# Editing a nanobody against a bacterial tyrosine phosphatase

The target is a protein-tyrosine-phosphatase from Actinoplanes rishiriensis, and the binder is a nanobody, a single antibody domain. None of these binders has been made or tested, so the structures and binding effects are all predictions.

Target sequence: MNDHRPFSILHVCVGNICRSVLAERLTRLEVQKRLGRQAHLVQVSSAGTRARPNAPMHPHTAAALRALGATTDQSAARRLTPALITAADVILTATVTERDDVLSMMPAALNRTFTLREFARLSVHLPPPESSPLFQPRAVVSTVLGLRWRLAAGAYDGDDIADPRRTRAALQVCAGVIADAVRCSMSALFTAGDALRLEDQPRA

Starting nanobody: EVQLVESGGGLVQAGESLRLSCAASGSSSRLYAMGWYRQPPGKQREGVAAIFIGGKLFYAESVKGRFAISKANAKNTVYLQMNSLRPEDTAVYYCKVERKSTDYWGQGTQVTVSS

Here is the predicted structure of the unmutated complex.
Amino acid sequence: MNDHRPFSILHVCVGNICRSVLAERLTRLEVQKRLGRQAHLVQVSSAGTRARPNAPMHPHTAAALRALGATTDQSAARRLTPALITAADVILTATVTERDDVLSMMPAALNRTFTLREFARLSVHLPPPESSPLFQPRAVVSTVLGLRWRLAAGAYDGDDIADPRRTRAALQVCAGVIADAVRCSMSALFTAGDALRLEDQPRA
Amino acid sequence: EVQLVESGGGLVQAGESLRLSCAASGSSSRLYAMGWYRQPPGKQREGVAAIFIGGKLFYAESVKGRFAISKANAKNTVYLQMNSLRPEDTAVYYCKVERKSTDYWGQGTQVTVSS
């Protein structure tokens, strides 16, 4: 197993101009806050199941991101492909419909594909980090998969992030929902108490 | 459509072993996960063990080291070997099979562990 590669997070929605762009940019912001100079060890990207290639993010998506302090430059929508699924260590979708689309393209991705809010919800049940040999983010994904099985008596539709209307207010609300889920999910993935374990990586 | 046939439950004394089996029949569509849940008396159903597509395993912490899940791929059959049984393992055990977005459940089999 080659563990020297950056940990790769792929966000997926339908169009790749609102929800998955919000998730991508807010995740980059959160990773930067948690890892600082080591943020380059995490790669964050997004795609859409029915994206129009190269479409820019929606203007109200950009406004919501700016209000939260995230970057808005150089967005270009892209279609979800099997290659993108293969490259990702974890895939976080806006809804169960996009999760099902990922699984239709690559059934083996089941083990690392969740809706964003599902991942956040399950991560509340992770054990606290207790020792200096810490959770690796790939190990966290595996643990969350097990929690999904253990706790899967629950409802599924309550975790969906609906496609927002293209108004400023709707995008702001959607961005808040996504920001909360991203914060929880990134806390789980990178709450390893040993950021120094990453000091073997090249400096920026 | 997937049909599930469970067997192997019963009454045993603490410290003894049981082996549950669950045969899945019907559609030849790929099965994404197979495994076991249990529902103790008066409590909610909880996941016990699973084999995921690609062979990755899950065990609940309360059974790790005592229970072993395995699969006979040619028969689409999953087994749960339950060793060193305790009274708290008493429950109705359900086989569950996942296909893409659809879950299939067995009828349940009673396991009773007396002290």

The site is mostly helical. One stretch runs from Val96 to Asn111 and includes Asp100, Leu103, Pro107 and Leu110. Another runs from Ser142 through Leu145, Trp149 and Arg150 into a loop. The nanobody meets them with its CDR1, CDR2 and CDR3 loops and part of its framework.

Numbering is sequential along each chain and follows no antibody scheme. Each variant is built on, and compared with, the best design so far, called the reference. Edited residues always belong to the binder.

1. The edit is Ala50 to Val in CDR2, where alanine rests against the target's Trp149. With valine, predicted binding weakens sharply, and no reliable pose emerges. There may be room beside the tryptophan ring for a methyl group but not for a branched side chain. The starting design remains the reference.

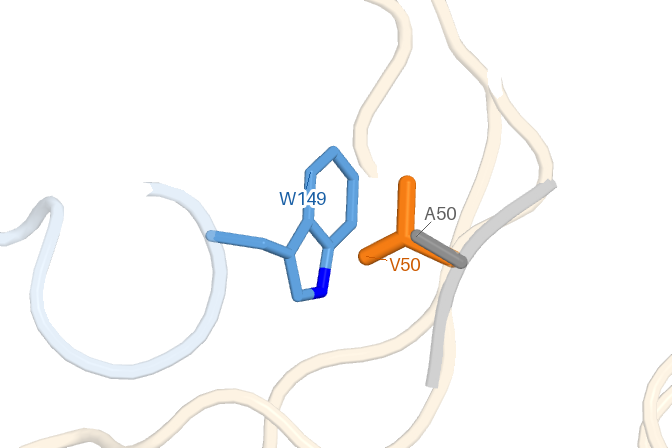
Ala50 to Val beside Trp149, laid onto the reference pose, with the old side chain gray, the new one orange and target residues blue. Here and below, any dashes link polar atoms that lie close in one sampled model; only those that persist from model to model count as bonds in the text.

2. Ile53 to Ala changes a CDR2 residue that packs against the target's Pro107 and Leu110 and makes a backbone hydrogen bond to Asn111. Versus the reference, the variant is predicted to bind far worse, and it cannot be placed with confidence. Alanine probably falls short of the nonpolar patch that isoleucine covers. Ile53 stays.

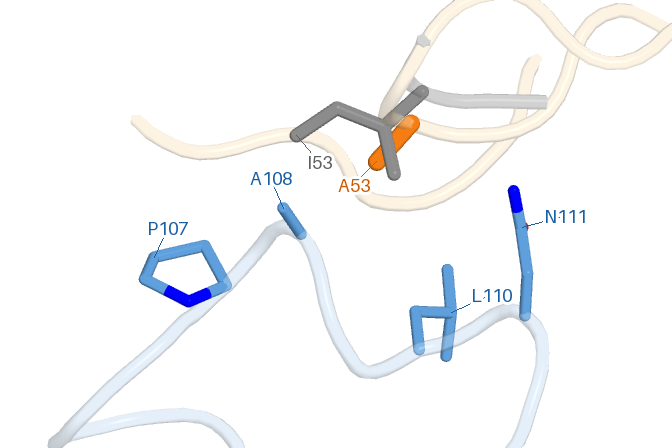
Ile53 to Ala, with the target's Pro107, Ala108, Leu110 and Asn111.

3. This variant combines Phe52 to Trp in CDR2 with Lys96 to Arg in CDR3. Both old residues touch the target's Trp149, and Phe52 also touches Leu145. The variant is expected to associate much less readily than the reference and has no dependable pose. Either larger side chain could crowd Trp149, but their effects cannot be separated. Neither is kept.

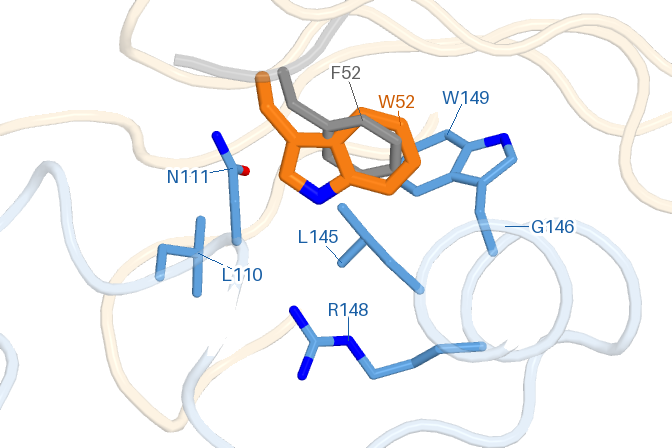
Phe52 to Trp, with nearby target residues including Leu145 and Trp149.

4. Gly35 to Phe in CDR1 comes with Ile53 to Arg. The glycine only grazes the target's Trp149, while the isoleucine sits on Pro107 and Leu110. If both edits are made, binding is likely to be far poorer, and no convincing complex forms in the model. A ring in a tight space or a charge on a nonpolar patch could each be responsible. Both edits are dropped.

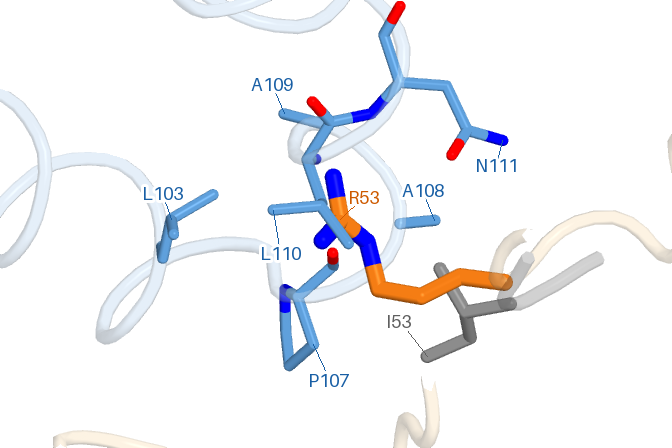
Ile53 to Arg, laid onto the reference pose near the target's Pro107, Leu110 and Asn111.

5. Asp103 to Ser alters a CDR3 residue with no lasting contact to the target. In the prediction, this variant behaves as an improved binder. Serine makes no steady contact either, so the contacts do not explain the gain. Removing the negative charge may act indirectly, perhaps on the shape of the loop. This variant becomes the reference.

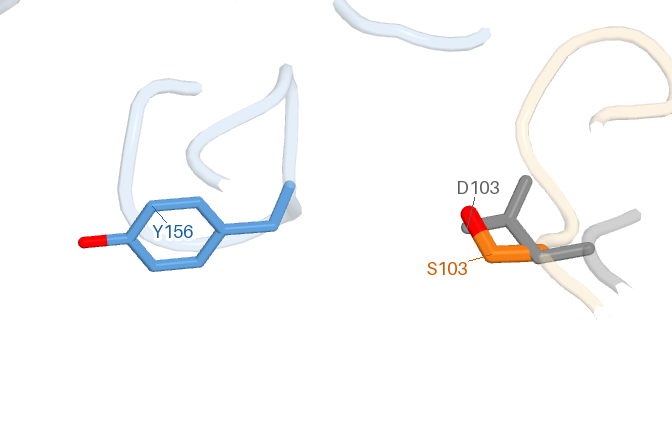
Asp103 to Ser, with the target's Tyr156.

6. Gly35 to Asp changes only the glycine at the edge of the target's Trp149. With aspartate, modelled binding weakens greatly, and the pose is uncertain. A carboxylate here would probably be both cramped and cut off from water, with no opposite charge to compensate. Gly35 stays.

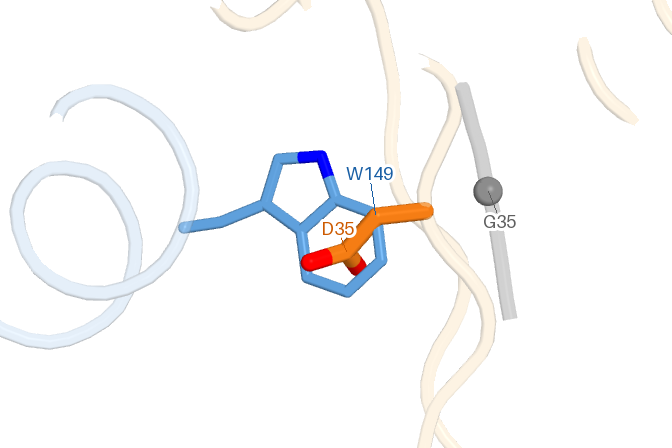
Gly35 to Asp, laid onto the reference pose beside the target's Trp149.

7. Two CDR1 edits come together, Arg30 to Lys and Gly35 to Phe. Arg30 lies against the target's Pro107, and Gly35 skims Trp149. Against the reference, the pair is predicted to bind far worse, with no trustworthy pose. Phe35 is the likelier suspect, since the lysine preserves the charge and variant 4 shares the phenylalanine, but neither edit is isolated. The reference is unchanged.

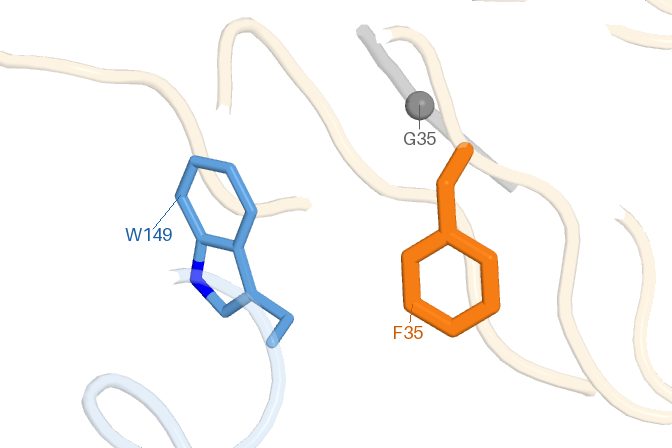
Gly35 to Phe, with the target's Trp149.

8. Phe58 to Trp changes a CDR2 ring that packs against the target's Gly146, Trp149 and Arg150. This variant is predicted to associate far more readily than the reference. Tryptophan touches the same residues, although the binder's Lys56 no longer packs against the target's Ser142. The broader ring probably covers more of the helix, where Gly146 leaves room by having no side chain, and it may lie well against the arginine. This is the new reference.

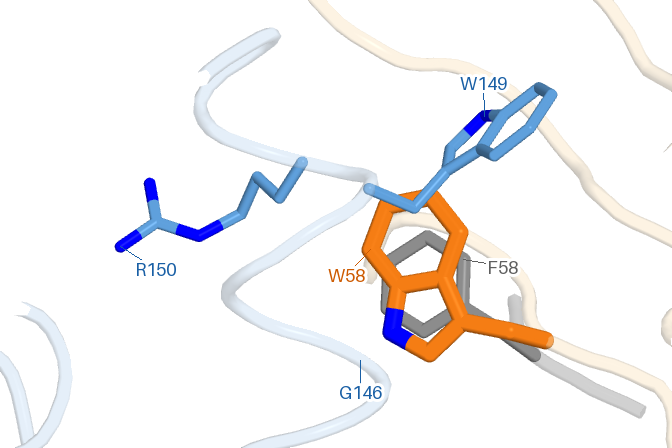
Phe58 to Trp, with the target's Gly146, Trp149 and Arg150.

9. Glu98 to Trp replaces a CDR3 residue that lies along the target's Trp149. With this edit made, binding is likely to be much poorer. The new ring touches the target's Leu110 and Arg148 instead. The binder's Tyr32 loses a hydrogen bond to the backbone of the target's Leu103, and Phe52 loses contact with Leu110. The bulky ring seems to gain its contacts at its neighbors' expense. Glu98 stays.

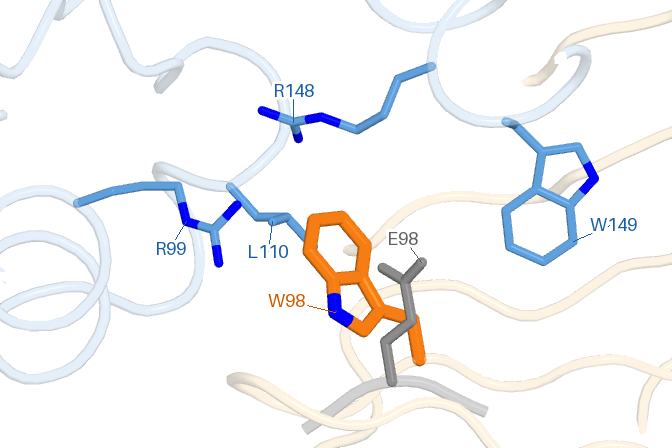
Glu98 to Trp, with the target's Arg99, Leu110, Arg148 and Trp149.

10. Ala50 to Gln returns to the alanine against the target's Trp149. The variant is modelled as a badly compromised binder with no settled pose. Glutamine is longer and more polar than valine, yet the result is similar, which points to lack of space as the shared problem. The edit is discarded.

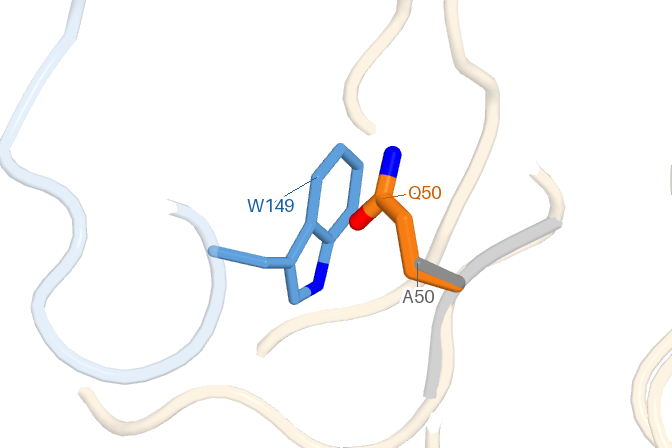
Ala50 to Gln, laid onto the reference pose beside the target's Trp149.

11. Ile53 to Val is paired with Glu98 to Arg. The isoleucine touches the target's Pro107, Leu110 and Asn111, and the glutamate touches Trp149. With both edits, predicted binding drops steeply. Valine keeps the nonpolar contacts but lacks the backbone hydrogen bond to Asn111, while the arginine comes close to the target's like-charged Arg99. The Tyr32 hydrogen bond and the contact between Phe52 and the target's Leu110 disappear, as in variant 9. Charge repulsion is plausible, though either edit could contribute. Neither is carried forward.

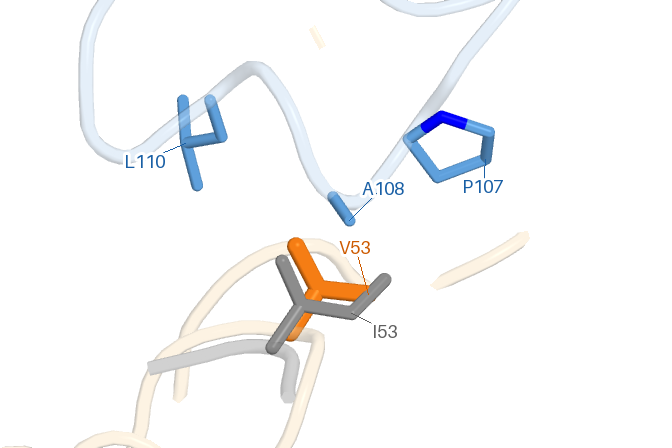
Ile53 to Val, with the target's Pro107, Ala108 and Leu110.

12. Ala50 to Asp puts an acid in place of the methyl group touching the target's Trp149. Versus the reference, it is expected to bind far worse, and the model finds no firm pose. The target's Arg150 is nearby, but any attraction appears insufficient. Nonpolar, polar and charged replacements have all fared alike, so size is the simplest explanation. Ala50 stays.

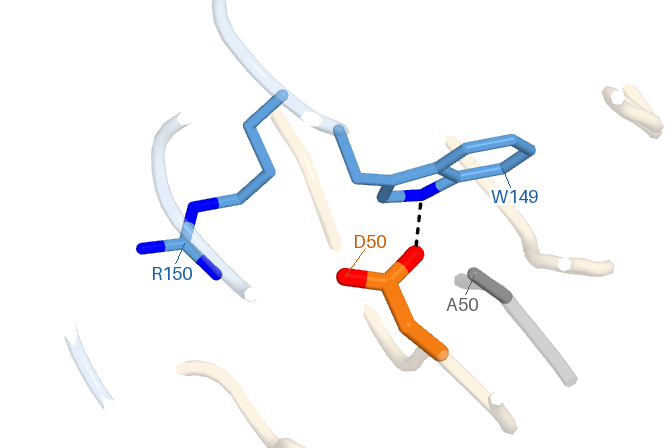
Ala50 to Asp, with the target's Trp149 and Arg150.

13. Arg30 to Ile and Tyr32 to His are both in CDR1. Both old residues touch the target's Pro107, and the tyrosine also packs against Leu103 and Leu110 and hydrogen bonds to the Leu103 backbone. The variant is predicted to associate more readily than the reference. The new side chains keep that packing, without the hydrogen bond. The binder's Ile53 gains contact with the target's Ala108, while Phe52 leaves Leu110. A nonpolar residue by the proline and a smaller ring may let the loops sit more snugly, but neither edit can be credited alone. Both enter the reference.

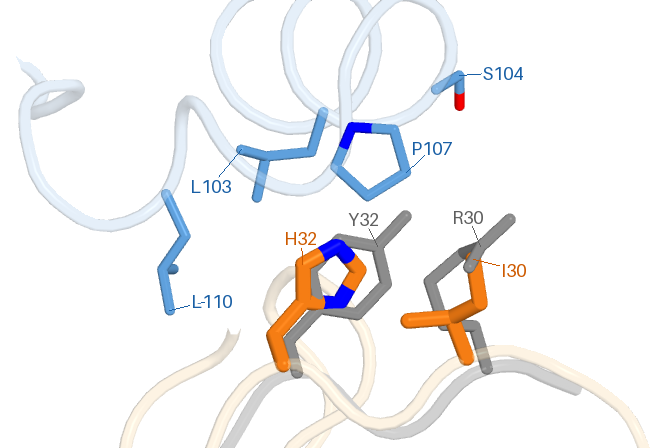
Arg30 to Ile and Tyr32 to His, with the target's Leu103, Ser104, Pro107 and Leu110.

14. His32 to Trp enlarges the ring now resting on the target's Leu103, Pro107 and Leu110. If this edit is made, binding is likely to be far poorer. Tryptophan keeps the leucines but loses Pro107. The binder's Ile53 also comes off Ala108, and its Lys100 stops packing against the target's Asp100 and Leu103. The larger ring may prop the neighboring loops away from the surface. His32 stays.

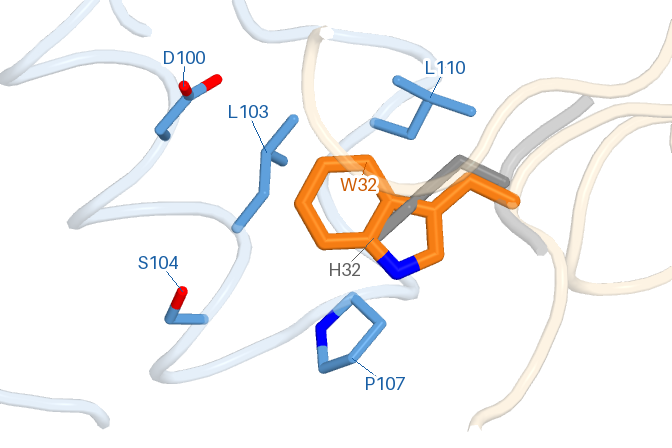
His32 to Trp, with target residues including Leu103, Pro107 and Leu110.

15. Phe52 to Leu removes the ring that spans the target's Leu145 and Trp149. In the model, this variant behaves as a severely compromised binder and lacks a credible pose. Leucine is still hydrophobic, so the position probably needs the reach and flat face of phenylalanine as well. The edit is not kept.

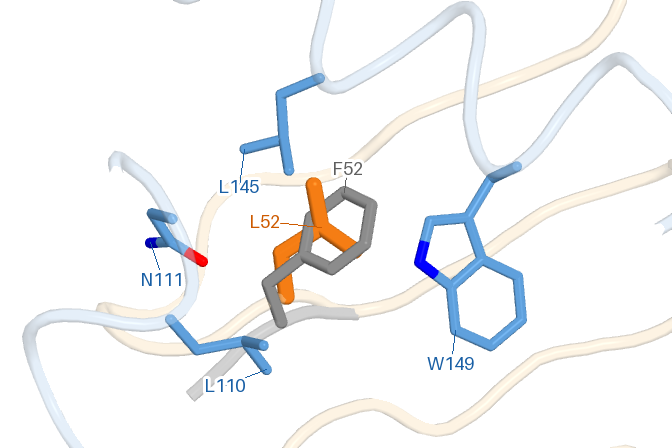
Phe52 to Leu, with the target's Leu110, Asn111, Leu145 and Trp149.

16. Gly35 to Ala adds a methyl group where glycine scarcely meets the target's Trp149. With alanine, computed binding weakens greatly. The methyl does pack against Trp149, and the binder's Phe52 gains contact with Leu110 and Asn111. However, its Ala49 loses a backbone hydrogen bond to Trp149, Ile30 leaves Pro107, and Ile53 leaves Ala108. Even this small addition seems to shift the whole fit, consistent with the larger side chains tried here. Gly35 stays.

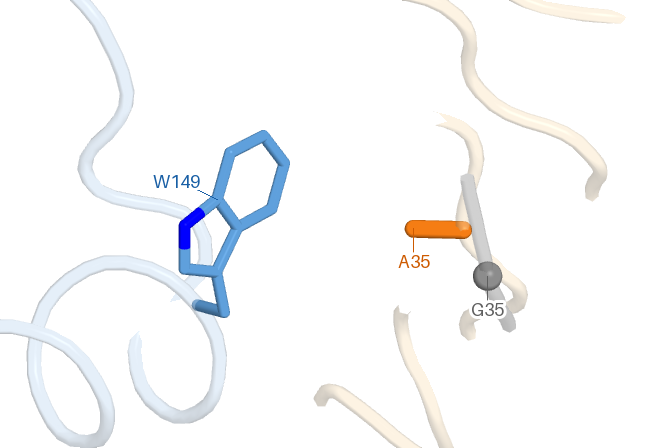
Gly35 to Ala, with the target's Trp149.

17. Ile53 to Leu moves the branch point of a residue that packs against the target's Pro107, Ala108 and Leu110. Compared with the reference, it is predicted to bind worse, though the drop is milder than for the other variants at this position. Leucine keeps Pro107, Ala108 and the backbone hydrogen bond to Asn111 but misses Leu110. The binder's Lys100 also stops packing against the target's Ser104. Shape therefore seems to matter along with nonpolar bulk, and the reference stands.

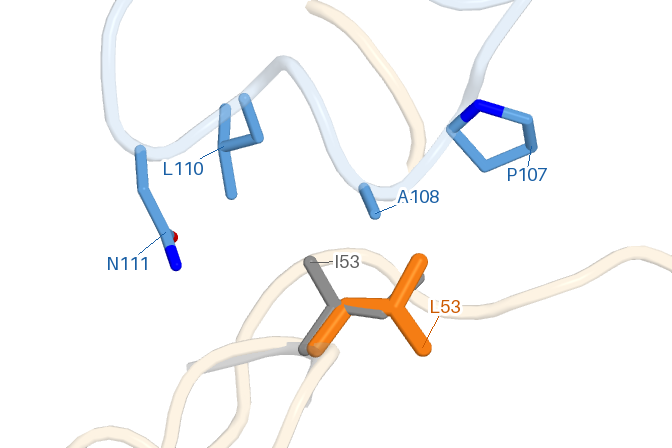
Ile53 to Leu, with the target's Pro107, Ala108, Leu110 and Asn111.

18. Phe52 to His swaps the ring touching the target's Leu145 and Trp149 for a smaller, polar one. The variant is expected to associate far less readily than the reference. Histidine keeps Leu145 but loses Trp149. Taken with the leucine result, this suggests that neither a ring nor hydrophobicity is enough by itself. Phe52 stays.

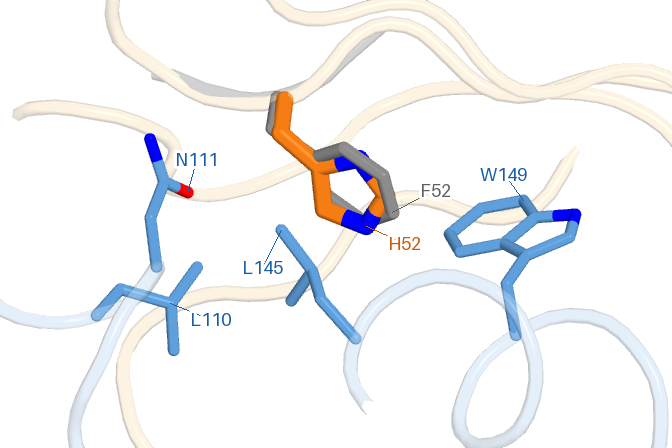
Phe52 to His, with the target's Leu110, Asn111, Leu145 and Trp149.

The best design is variant 13, which carries Arg30 to Ile, Tyr32 to His, Phe58 to Trp and Asp103 to Ser. It is predicted to bind far better than the starting nanobody, and its interface is modelled with confidence.

Final nanobody: EVQLVESGGGLVQAGESLRLSCAASGSSSILHAMGWYRQPPGKQREGVAAIFIGGKLWYAESVKGRFAISKANAKNTVYLQMNSLRPEDTAVYYCKVERKSTSYWGQGTQVTVSS

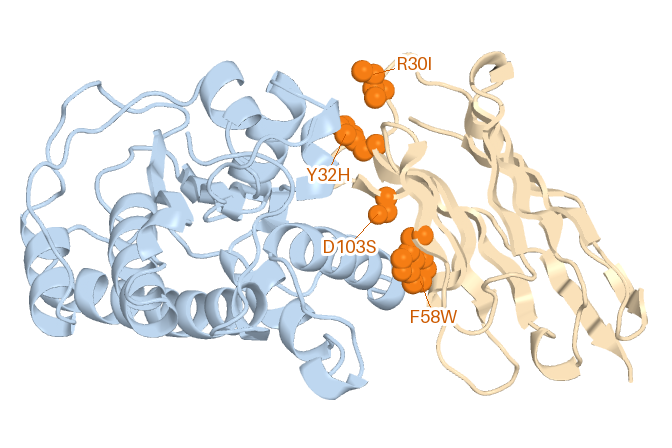
The final complex, with the target pale blue, the binder pale orange and the side chains that differ from the start as orange spheres.

The predictions favor a close fit around the target's Trp149, which meets the binder's Ala33, Tyr37, Ala49, Ala50, Phe52, Trp58, Lys96 and Glu98. They favor glycine at 35 and alanine at 50 to leave it room, and phenylalanine at 52 to span it and Leu145. Tryptophan at 58, over the target's Gly146 and Arg150, is the one place where a larger ring brings a predicted gain.

On the target's Leu103, Pro107 and Leu110 patch, the predictions favor isoleucine at binder position 53 and the pairing of Ile30 with His32. In CDR3, they prefer serine to aspartate at 103, for unclear reasons. The binder's Lys100 and Ser101 supply hydrogen bonds to the target's Arg99, Asp100 and Ser104, though no variant edits them.

By the same predictions, a design should avoid added bulk at 35 and 50, tryptophan at 32 or 98, smaller side chains at 52 and 53, and possibly positive charge near the target's Arg99.